Mutating an antibody Fv against a DUF1311 domain-containing protein

The target, a DUF1311 domain-containing protein: MKKNLLTVLLLLLSVGITQAQTREKAQTQDAETKEAINAFKTVDAELNAVFSKILTQYKSDTEFIKNVKEAQELWLKFRAAEVKAKFPDRTPGTYASGHTICVNDYLTELTVSRIVTLKIWLNGTYEGDICSGSVKIN

The starting Fv, with each chain numbered sequentially: VH: EVQLVESGGGLVQPGGSLRLSCAASGYTFGAHWMHWVRQAPGKGLEWIGEIDPNSGSTNYADSVKGRFTISADTSKNTAYLQMNSLRAEDTAVYYCARQLRIDPLGYWGQGTLVTVSS VL: DIQMTQSPSSLSASVGDRVTITCRASQSVDNKLHWYQQKPGKAPKLLIKYVAILQSGVPSRFSGSRSGTDFTLTISSLQPEDFATYYCQQSYSTPWTFGQGTKVEIK

In silico complex, binder last:
């Protein structure tokens, strides 16, 4: 009787410890996933804000506005395609836990790069820049 | 709230050894690279190394390679900088700083002073 | 190793001035160039990441730009709290490297 009770108690303790460790890992990864999603949402909002500022500041250059809208539309399709290329649809369970973190981090990287490029038009360039194109002169 | 607290700085003689600690809180320690950056008095910032606490992978600046070792203990949420064969030019404030995944160094400790002097 | 060369090493300016600090990389670092602000006795603070993305809470008077391997930090109208030392840093490859710093002083 005492031997069986001790064995059951030790088994219950080991199961409880294992479940607690699994739950803690899952909760930590959930917080990391939310952070990655929010980071992408933040840079995606910044991209939209930068693009809107360009459209406002360059309103009178109708040819540039036409072309930059087309460029942005194509780029958004490119961003989606890049994610699909790096993380193609696979059989459920193929990707490691934390896959969503990786997808959102890649989206963030791609989006940051586009923001930097678009900010060329907000920053402007110097007088006499032979490569200025449509970029405003400061 | 992300917090990084360095400790273990002090006075040490040339050729001596010292171990610095970086206690981390407010985030998943093993999910982010930890970096060490130093600043000699009146001088600029110098990156000295990094560790991925999950894998133990490290990289070092040439100025410290072979003398300094970075390690991490994920059960204690702490990174360490073991400094051996210390020289006068190693006198600096030593910072730990966290890299948020793909970002640069967004979170810094307040630093700990190491003085290497006879 | 990628060398980061800042200029000037120091400058004096008045409140309201436009301040420009440049950083040159010895080879391409793509857009992995960042700017830090450091005040005396304090840890560095990340100011701008990836050339031009302002950290949360950083005022809009700060901006960053790139032309090839030349990078620029601009403060459009200098404020009293902006007197500090500024560092560029590349994260393109290890070892990560900082510029030597630019001290912005009151005139």
């Amino acid at each position: 009787m005492k031997k069986n009770l001790l064995t059951v108690l030790l088994l219950l303790l080991s199961v409880g410890i294992t479940q607690a460790q699994t739950r803690e890992k899952a909760q930590t990864q959930d917080a990391e996933t939310k952070e990655a999603i929010n980071a992408f949402k933040t840079v995606d909002a910044e991209l939209n804000a930068v693009f809107s500022k360009i459209l406002t500041q360059y309103k009178s250059d109708t040819e540039f506005i036409k072309n930059v809208k087309e460029a942005q539309e194509l780029w958004l399709k490119f961003r989606a395609a890049e994610v699909k290329a790096k993380f193609p649809d696979r059989t459920p369970g193929t990707y490691a836990s934390g896959h969503t973190i990786c997808v959102n981090d890649y989206l963030t990287e791609l989006t940051v790069s586009r923001i930097v490029t678009l900010k060329i038009w907000l920053n402007g360039t110097y007088e006499g820049d032979i490569c200025s194109g449509s970029v405003k002169i400061n | 709230e992300v917090q990084l607290v360095e400790s273990g700085g002090g006075l040490v003689q040339p050729g001596g050894s010292l171990r610095l600690s970086c206690a981390a809180s407010g985030y998943t320690f093993g999910a982010h690279w930890m970096h060490w950056v130093r600043q000699a008095p009146g001088k600029g910032l110098e990156w000295i190394g990094e560790i991925d606490p999950n894998s133990g992978s490290t990289n070092y600046a040439d100025s410290v390679k072979g003398r300094f070792t970075i390690s991490a203990d994920t059960s204690k949420n702490t990174a360490y900088l073991q400094m051996n064969s210390l020289r006068a030019e190693d006198t600096a404030v030593y910072y730990c700083a966290r890299q948020l995944r793909i970002d640069p160094l967004g979170y810094w400790g307040q630093g700990t002073l190491v003085t290497v002097s006879s | 190793d990628i060398q980061m060369t800042q200029s000037p090493s120091s400058l004096s300016a008045s409140v309201g001035d436009r301040v420009t600090i440049t950083c040159r990389a010895s080879q391409s670092v793509d857009n992995k160039l960042h700017w830090y602000q450091q005040k005396p006795g304090k840890a560095p603070k990340l100011l701008i990441k990836y050339v031009a993305i302002l950290q949360s809470g950083v005022p809009s008077r700060f901006s960053g730009s790139r032309s090839g391997t030349d990078f620029t930090l601009t403060i459009s109208s200098l404020q009293p709290e902006d007197f500090a030392t500024y560092y560029c840093q590349q994260s393109y490859s290890t070892p990560w490297t900082f510029g030597q710093g630019t001290k912005v002083e009151i005139k």

All structures and changes in binding described here are computed predictions, not laboratory measurements.

1. Light Y50 rests against target V112, and light V51 against target V116. What happens with Y to V at position 50 together with V to F at position 51? Prediction: The modelled interaction gets much weaker, so the starting design remains the running best. No reliable pose emerges, and the pair alone cannot show which mutation is responsible.

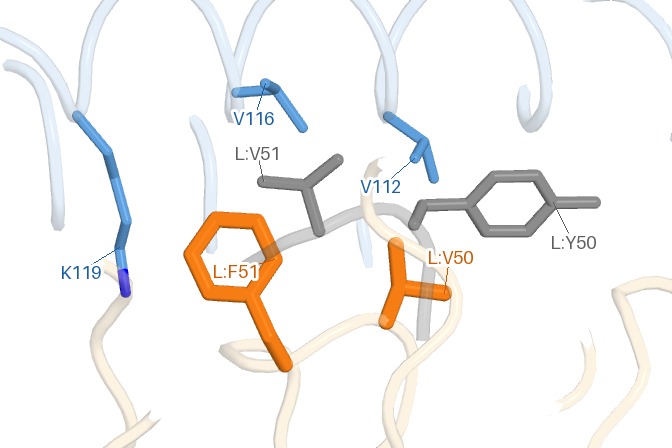
Light Y to V at 50 and V to F at 51, with old side chains gray, new ones orange, and target V112, V116 and K119 blue. Throughout, dashed lines are the polar contacts of just the one model drawn; the discussion ignores those that don't recur across predictions.

2. What about Y to V at light position 50 alone, replacing the ring that meets target V112? Prediction: Predicted affinity is lower, though less drastically. The pose is again uncertain, but valine may be too short to replace the ring, and F51 probably added harm in the previous candidate.

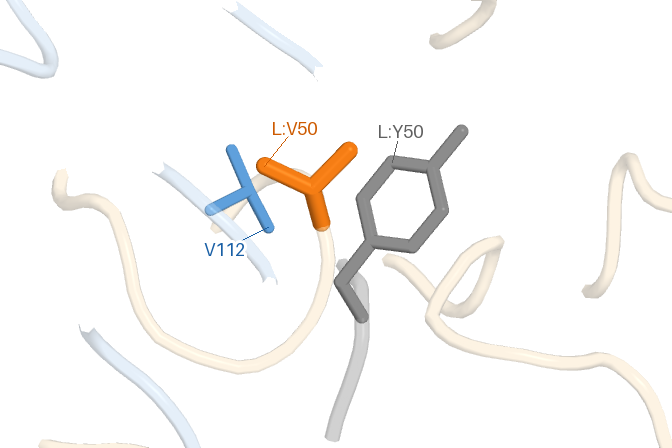
Light Y to V at 50, with target V112.

3. Heavy H32 grazes target E35, while heavy N54 has no consistent contact. How do H to F at position 32 and N to S at position 54 fare together? Prediction: The modelled interaction gets stronger, and both mutations enter the running best. F32 lies against target E35, and S54 brushes target T28. Heavy T28 leaves target T28 and joins heavy A31 against target A31, while heavy T74 gains a hydrogen bond to target E24. Heavy R101 loses its salt bridge to target E35 and its packing against target D105. Better ring packing may explain the gain, but neither mutation is tested alone.

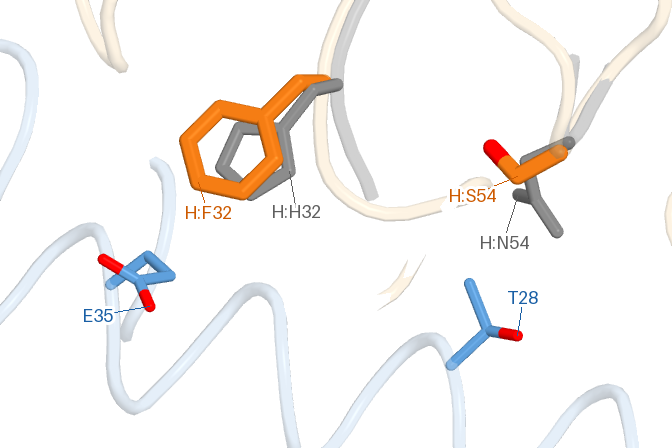
Heavy H to F at 32 and N to S at 54, with target T28 and E35.

4. Light I53, in CDR-L2, sits against target V112 and I115. What does I to Y at position 53 do? Prediction: Predicted affinity is far lower, with no dependable pose. This small hydrophobic patch may lack room for a long, polar-tipped ring.

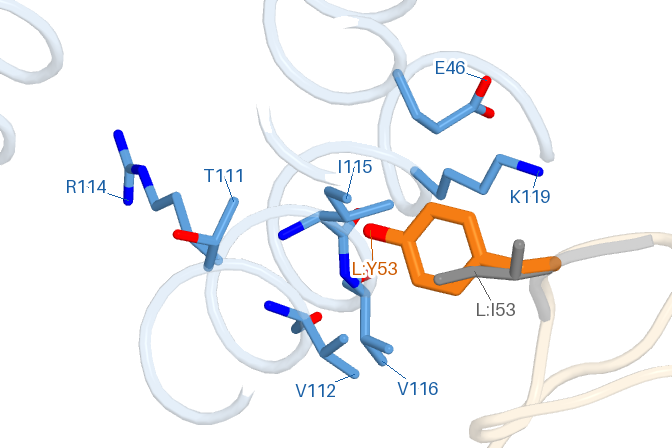
Light I to Y at 53, with target residues including V112, I115 and V116.

5. Light N31, in CDR-L1, contacts target V116. What follows from N to D at position 31? Prediction: The modelled interaction gets much weaker, and the Fv cannot be placed with confidence. Since the side chain's shape hardly changes, the likely cost is a negative charge beside a nonpolar surface.

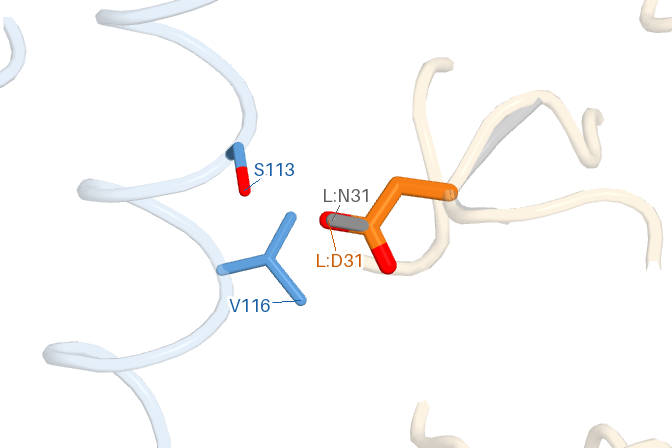
Light N to D at 31, with target S113 and V116.

6. Heavy R101, in CDR-H3, forms salt bridges with target E32 and D105 and lies along E35, A36 and A39. How does R to Y at position 101 compare? Prediction: This candidate has far lower predicted affinity and no trustworthy pose. Tyrosine offers bulk but lacks the positive charge that this acidic patch probably favors.

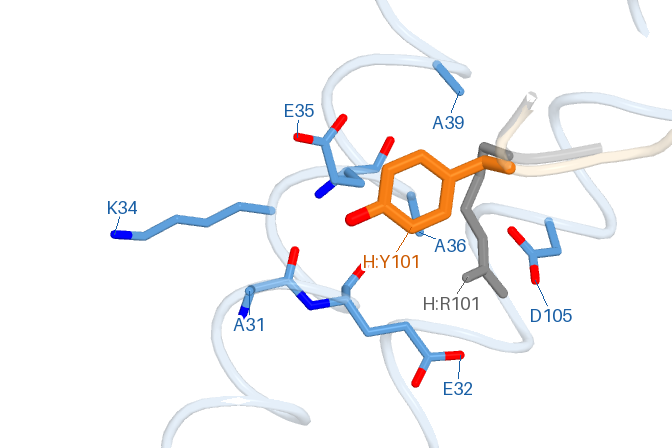
Heavy R to Y at 101, with target residues including E32, E35 and D105.

7. What if light N31, still against target V116, changes from N to V at position 31? Prediction: Predicted affinity is higher, making this the running best. V31 meets both S113 and V116 of the target. A nonpolar side chain plausibly suits the target's valine better than an amide or acid, which must give up contact with water.

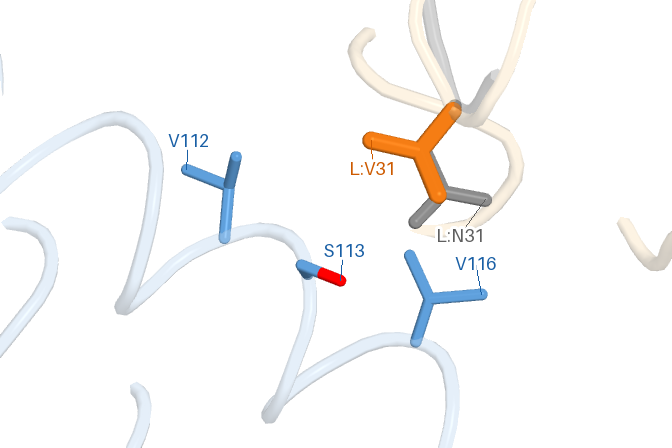
Light N to V at 31, with target V112, S113 and V116.

8. Heavy L100, in CDR-H3, makes no lasting contact with the target. What comes of L to S at position 100? Prediction: The modelled interaction gets stronger, and the mutation is carried forward. S100 only skims target E35, but neighboring heavy R101 gains a salt bridge and a backbone hydrogen bond to E35. It also packs against target D105 while leaving E32 and A39. The smaller residue may help indirectly, by letting the loop reposition its arginine.

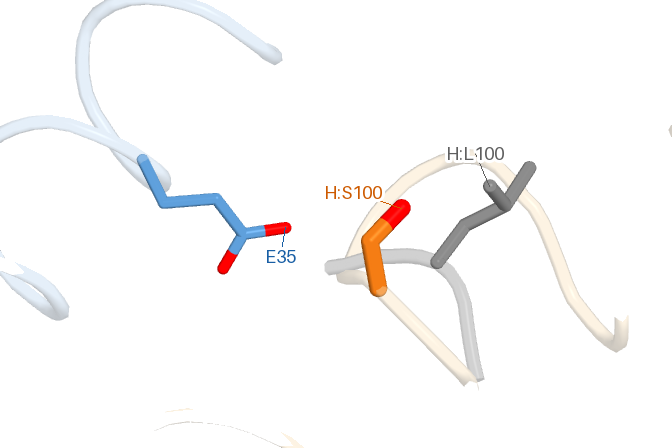
Heavy L to S at 100, with target E35.

9. Heavy R101 now pairs with target E35 and D105 and touches A36. What is the effect of R to T at position 101? Prediction: Predicted affinity falls steeply, and the pose is unresolved. Short, neutral threonine presumably cannot replace a charged link between two acids.

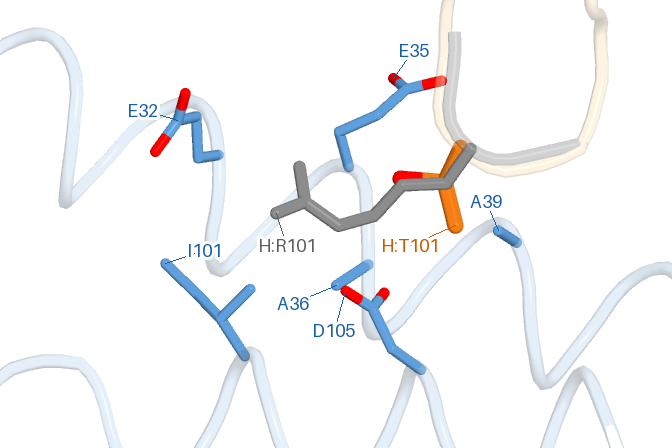
Heavy R to T at 101, with target residues including E35, A36 and D105.

10. Heavy G30 lightly touches target T28 and E32, as heavy S100 does target E35. What about G to R at position 30 with S to N at position 100? Prediction: The modelled interaction gets much weaker. R30 lies against target E24 and T28, while N100 has no stable contact. Heavy T74 loses its bond to target E24, and heavy R101 regains target A39 but loses its salt bridge and hydrogen bond to E35. These losses may explain the result, though the two mutations' shares are unknown.

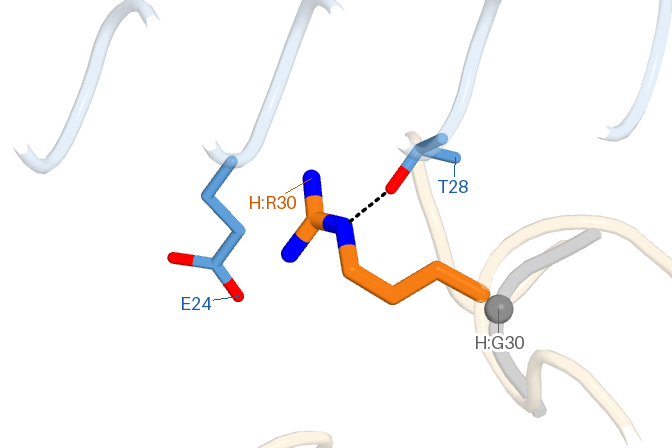
Heavy G to R at 30, with target E24 and T28.

11. Heavy F32, in CDR-H1, leans on target E35. How does F to E at position 32 play out? Prediction: Predicted affinity is much lower. The new glutamate sits close to target E35, and heavy R101 loses both its salt bridge and its hydrogen bond there. Repulsion between the acids is the likely cause.

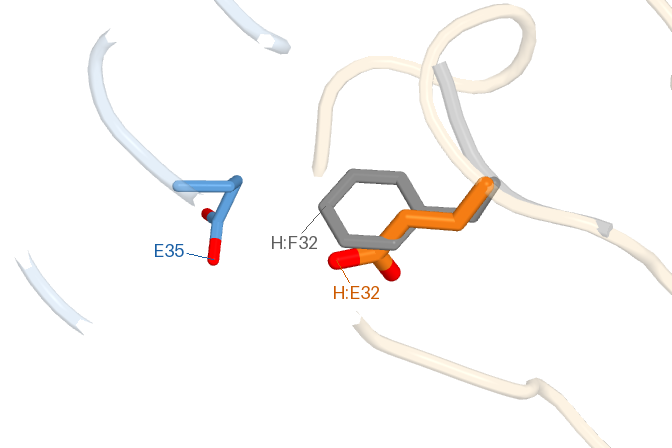
Heavy F to E at 32, with target E35.

12. Heavy G30 has only glancing contact with target T28 and E32. What does G to T at position 30 bring? Prediction: Predicted affinity is about the same, so the running best keeps glycine. T30 packs against target E24 and T28 and hydrogen-bonds to the latter, but these added contacts yield no clear benefit.

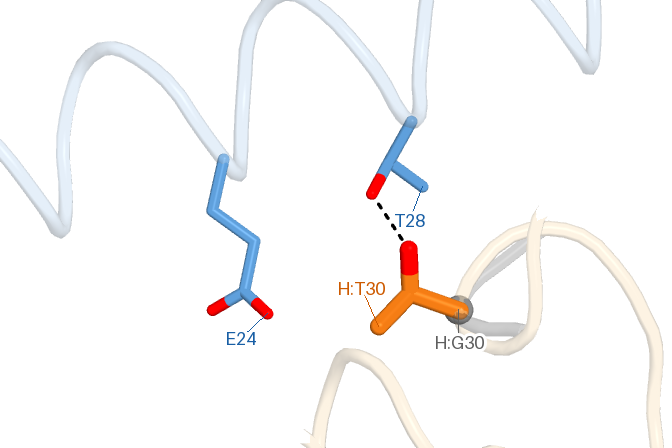
Heavy G to T at 30, with target E24 and T28.

13. Heavy R101 bridges target E35 and D105, and light Y50 covers target V112. What happens with R to V at heavy position 101 plus Y to K at light position 50? Prediction: The modelled interaction is far weaker, without a reliable pose. Losing either the salt bridges or the ring could be responsible, as earlier candidates suggest.

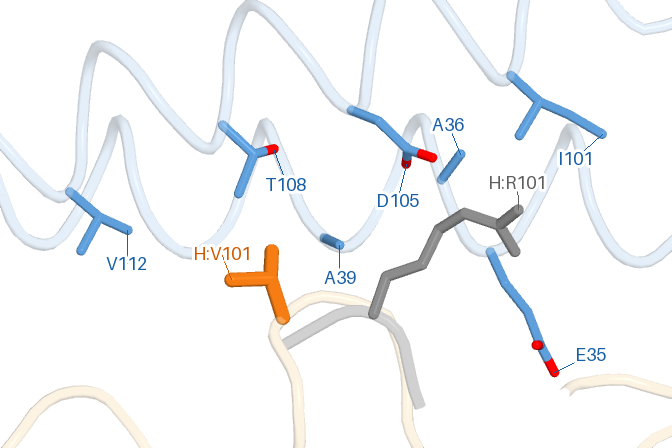
Heavy R to V at 101, with target residues including E35, A36 and D105.

14. In the running best, light V31 rests on target V116. How does V to L at position 31 compare? Prediction: The modelled interaction is essentially unchanged, and valine stays. L31 reaches target S113 and V116, suggesting that nonpolar character matters more here than exact size.

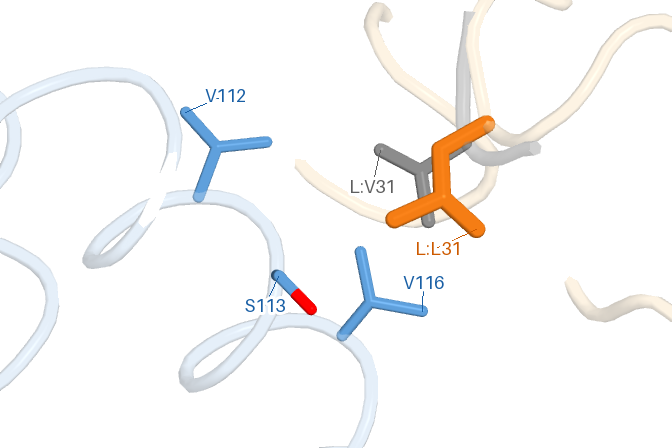
Light V to L at 31, with target V112, S113 and V116.

15. Heavy I102, in CDR-H3, fits against target A39 and T42. What results from I to Y at position 102? Prediction: Predicted affinity is far lower. Y102 meets target T42 and V43 instead, and heavy R101 loses its salt bridge and hydrogen bond to target E35. The larger ring may push the loop out of position.

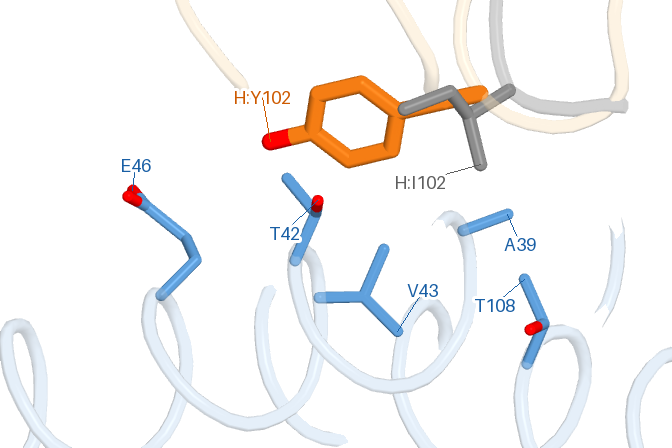
Heavy I to Y at 102, with target residues including A39, T42 and V43.

16. Heavy T28, in CDR-H1, touches target A31. What about T to I at position 28? Prediction: Predicted affinity holds roughly level, and threonine is retained. I28 makes the same contact, which either branched side chain seems able to supply.

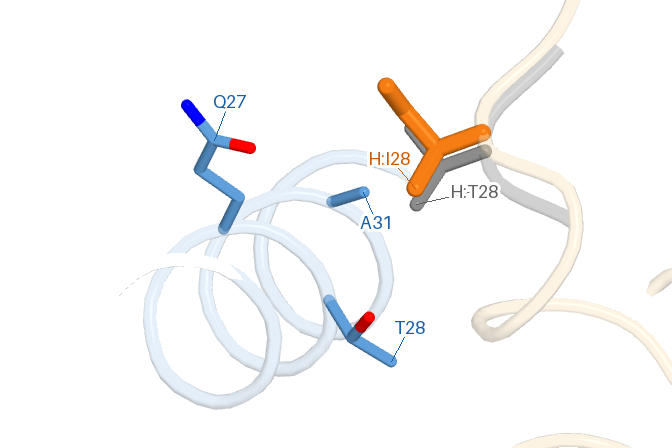
Heavy T to I at 28, with target Q27, T28 and A31.

17. Heavy F32 lies against target E35. What does F to R at position 32 do? Prediction: The modelled interaction gets much weaker. R32 forms salt bridges with target E32 and E35, and heavy R101 adds one to target E32. However, heavy T28 leaves target A31, heavy T74 loses its bond to target E24, and light A52 stops packing against target K119. The new charge pairs may shift the Fv at the expense of its wider fit.

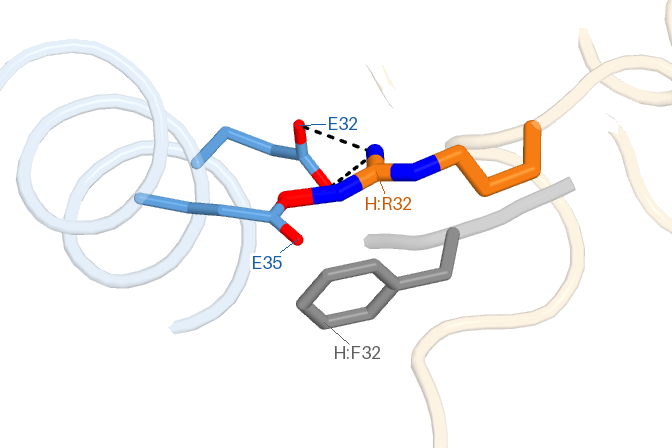
Heavy F to R at 32, with target E32 and E35.

The overall best is candidate 8, which carries heavy H to F at position 32, N to S at position 54 and L to S at position 100, plus light N to V at position 31. Its predicted affinity is far higher than the starting design's, and its interface is modelled with moderate confidence.

Its sequence: VH: EVQLVESGGGLVQPGGSLRLSCAASGYTFGAFWMHWVRQAPGKGLEWIGEIDPSSGSTNYADSVKGRFTISADTSKNTAYLQMNSLRAEDTAVYYCARQSRIDPLGYWGQGTLVTVSS VL: DIQMTQSPSSLSASVGDRVTITCRASQSVDVKLHWYQQKPGKAPKLLIKYVAILQSGVPSRFSGSRSGTDFTLTISSLQPEDFATYYCQQSYSTPWTFGQGTKVEIK

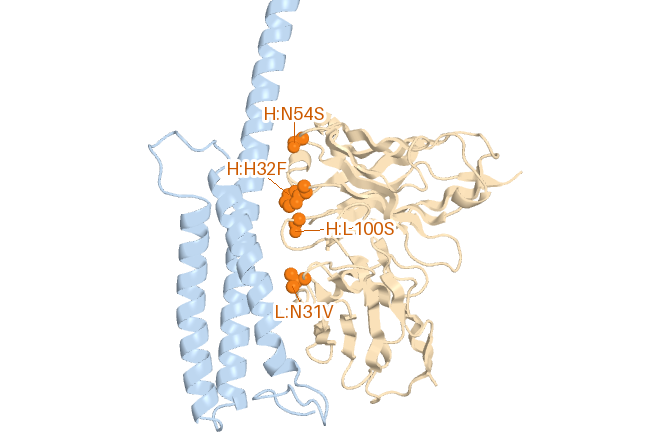
The final complex, with the target pale blue, the binder pale orange and the mutated side chains as orange spheres.

On the target's acidic helical surface, the predictions favor arginine at heavy 101, linking target E35 and D105. They prefer it flanked by a small serine at heavy 100 and by isoleucine at heavy 102, against target A39 and T42. Heavy 32 does best with a neutral aromatic ring, while heavy 28 tolerates isoleucine and heavy 30 threonine without gain.

On the hydrophobic patch of target V112, I115 and V116, the predictions favor valine or leucine at light 31, tyrosine at light 50, and aliphatic residues at light 53 and probably 51. Hydrogen bonds from heavy T74, light A52 and light G64 to target E24, K119 and N123, respectively, complete the modelled interface, though these positions are untested. The predictions argue against replacing heavy R101, placing either charge at heavy 32 or an acid at light 31, and introducing bulky rings at heavy 102, light 53 or, less certainly, light 51.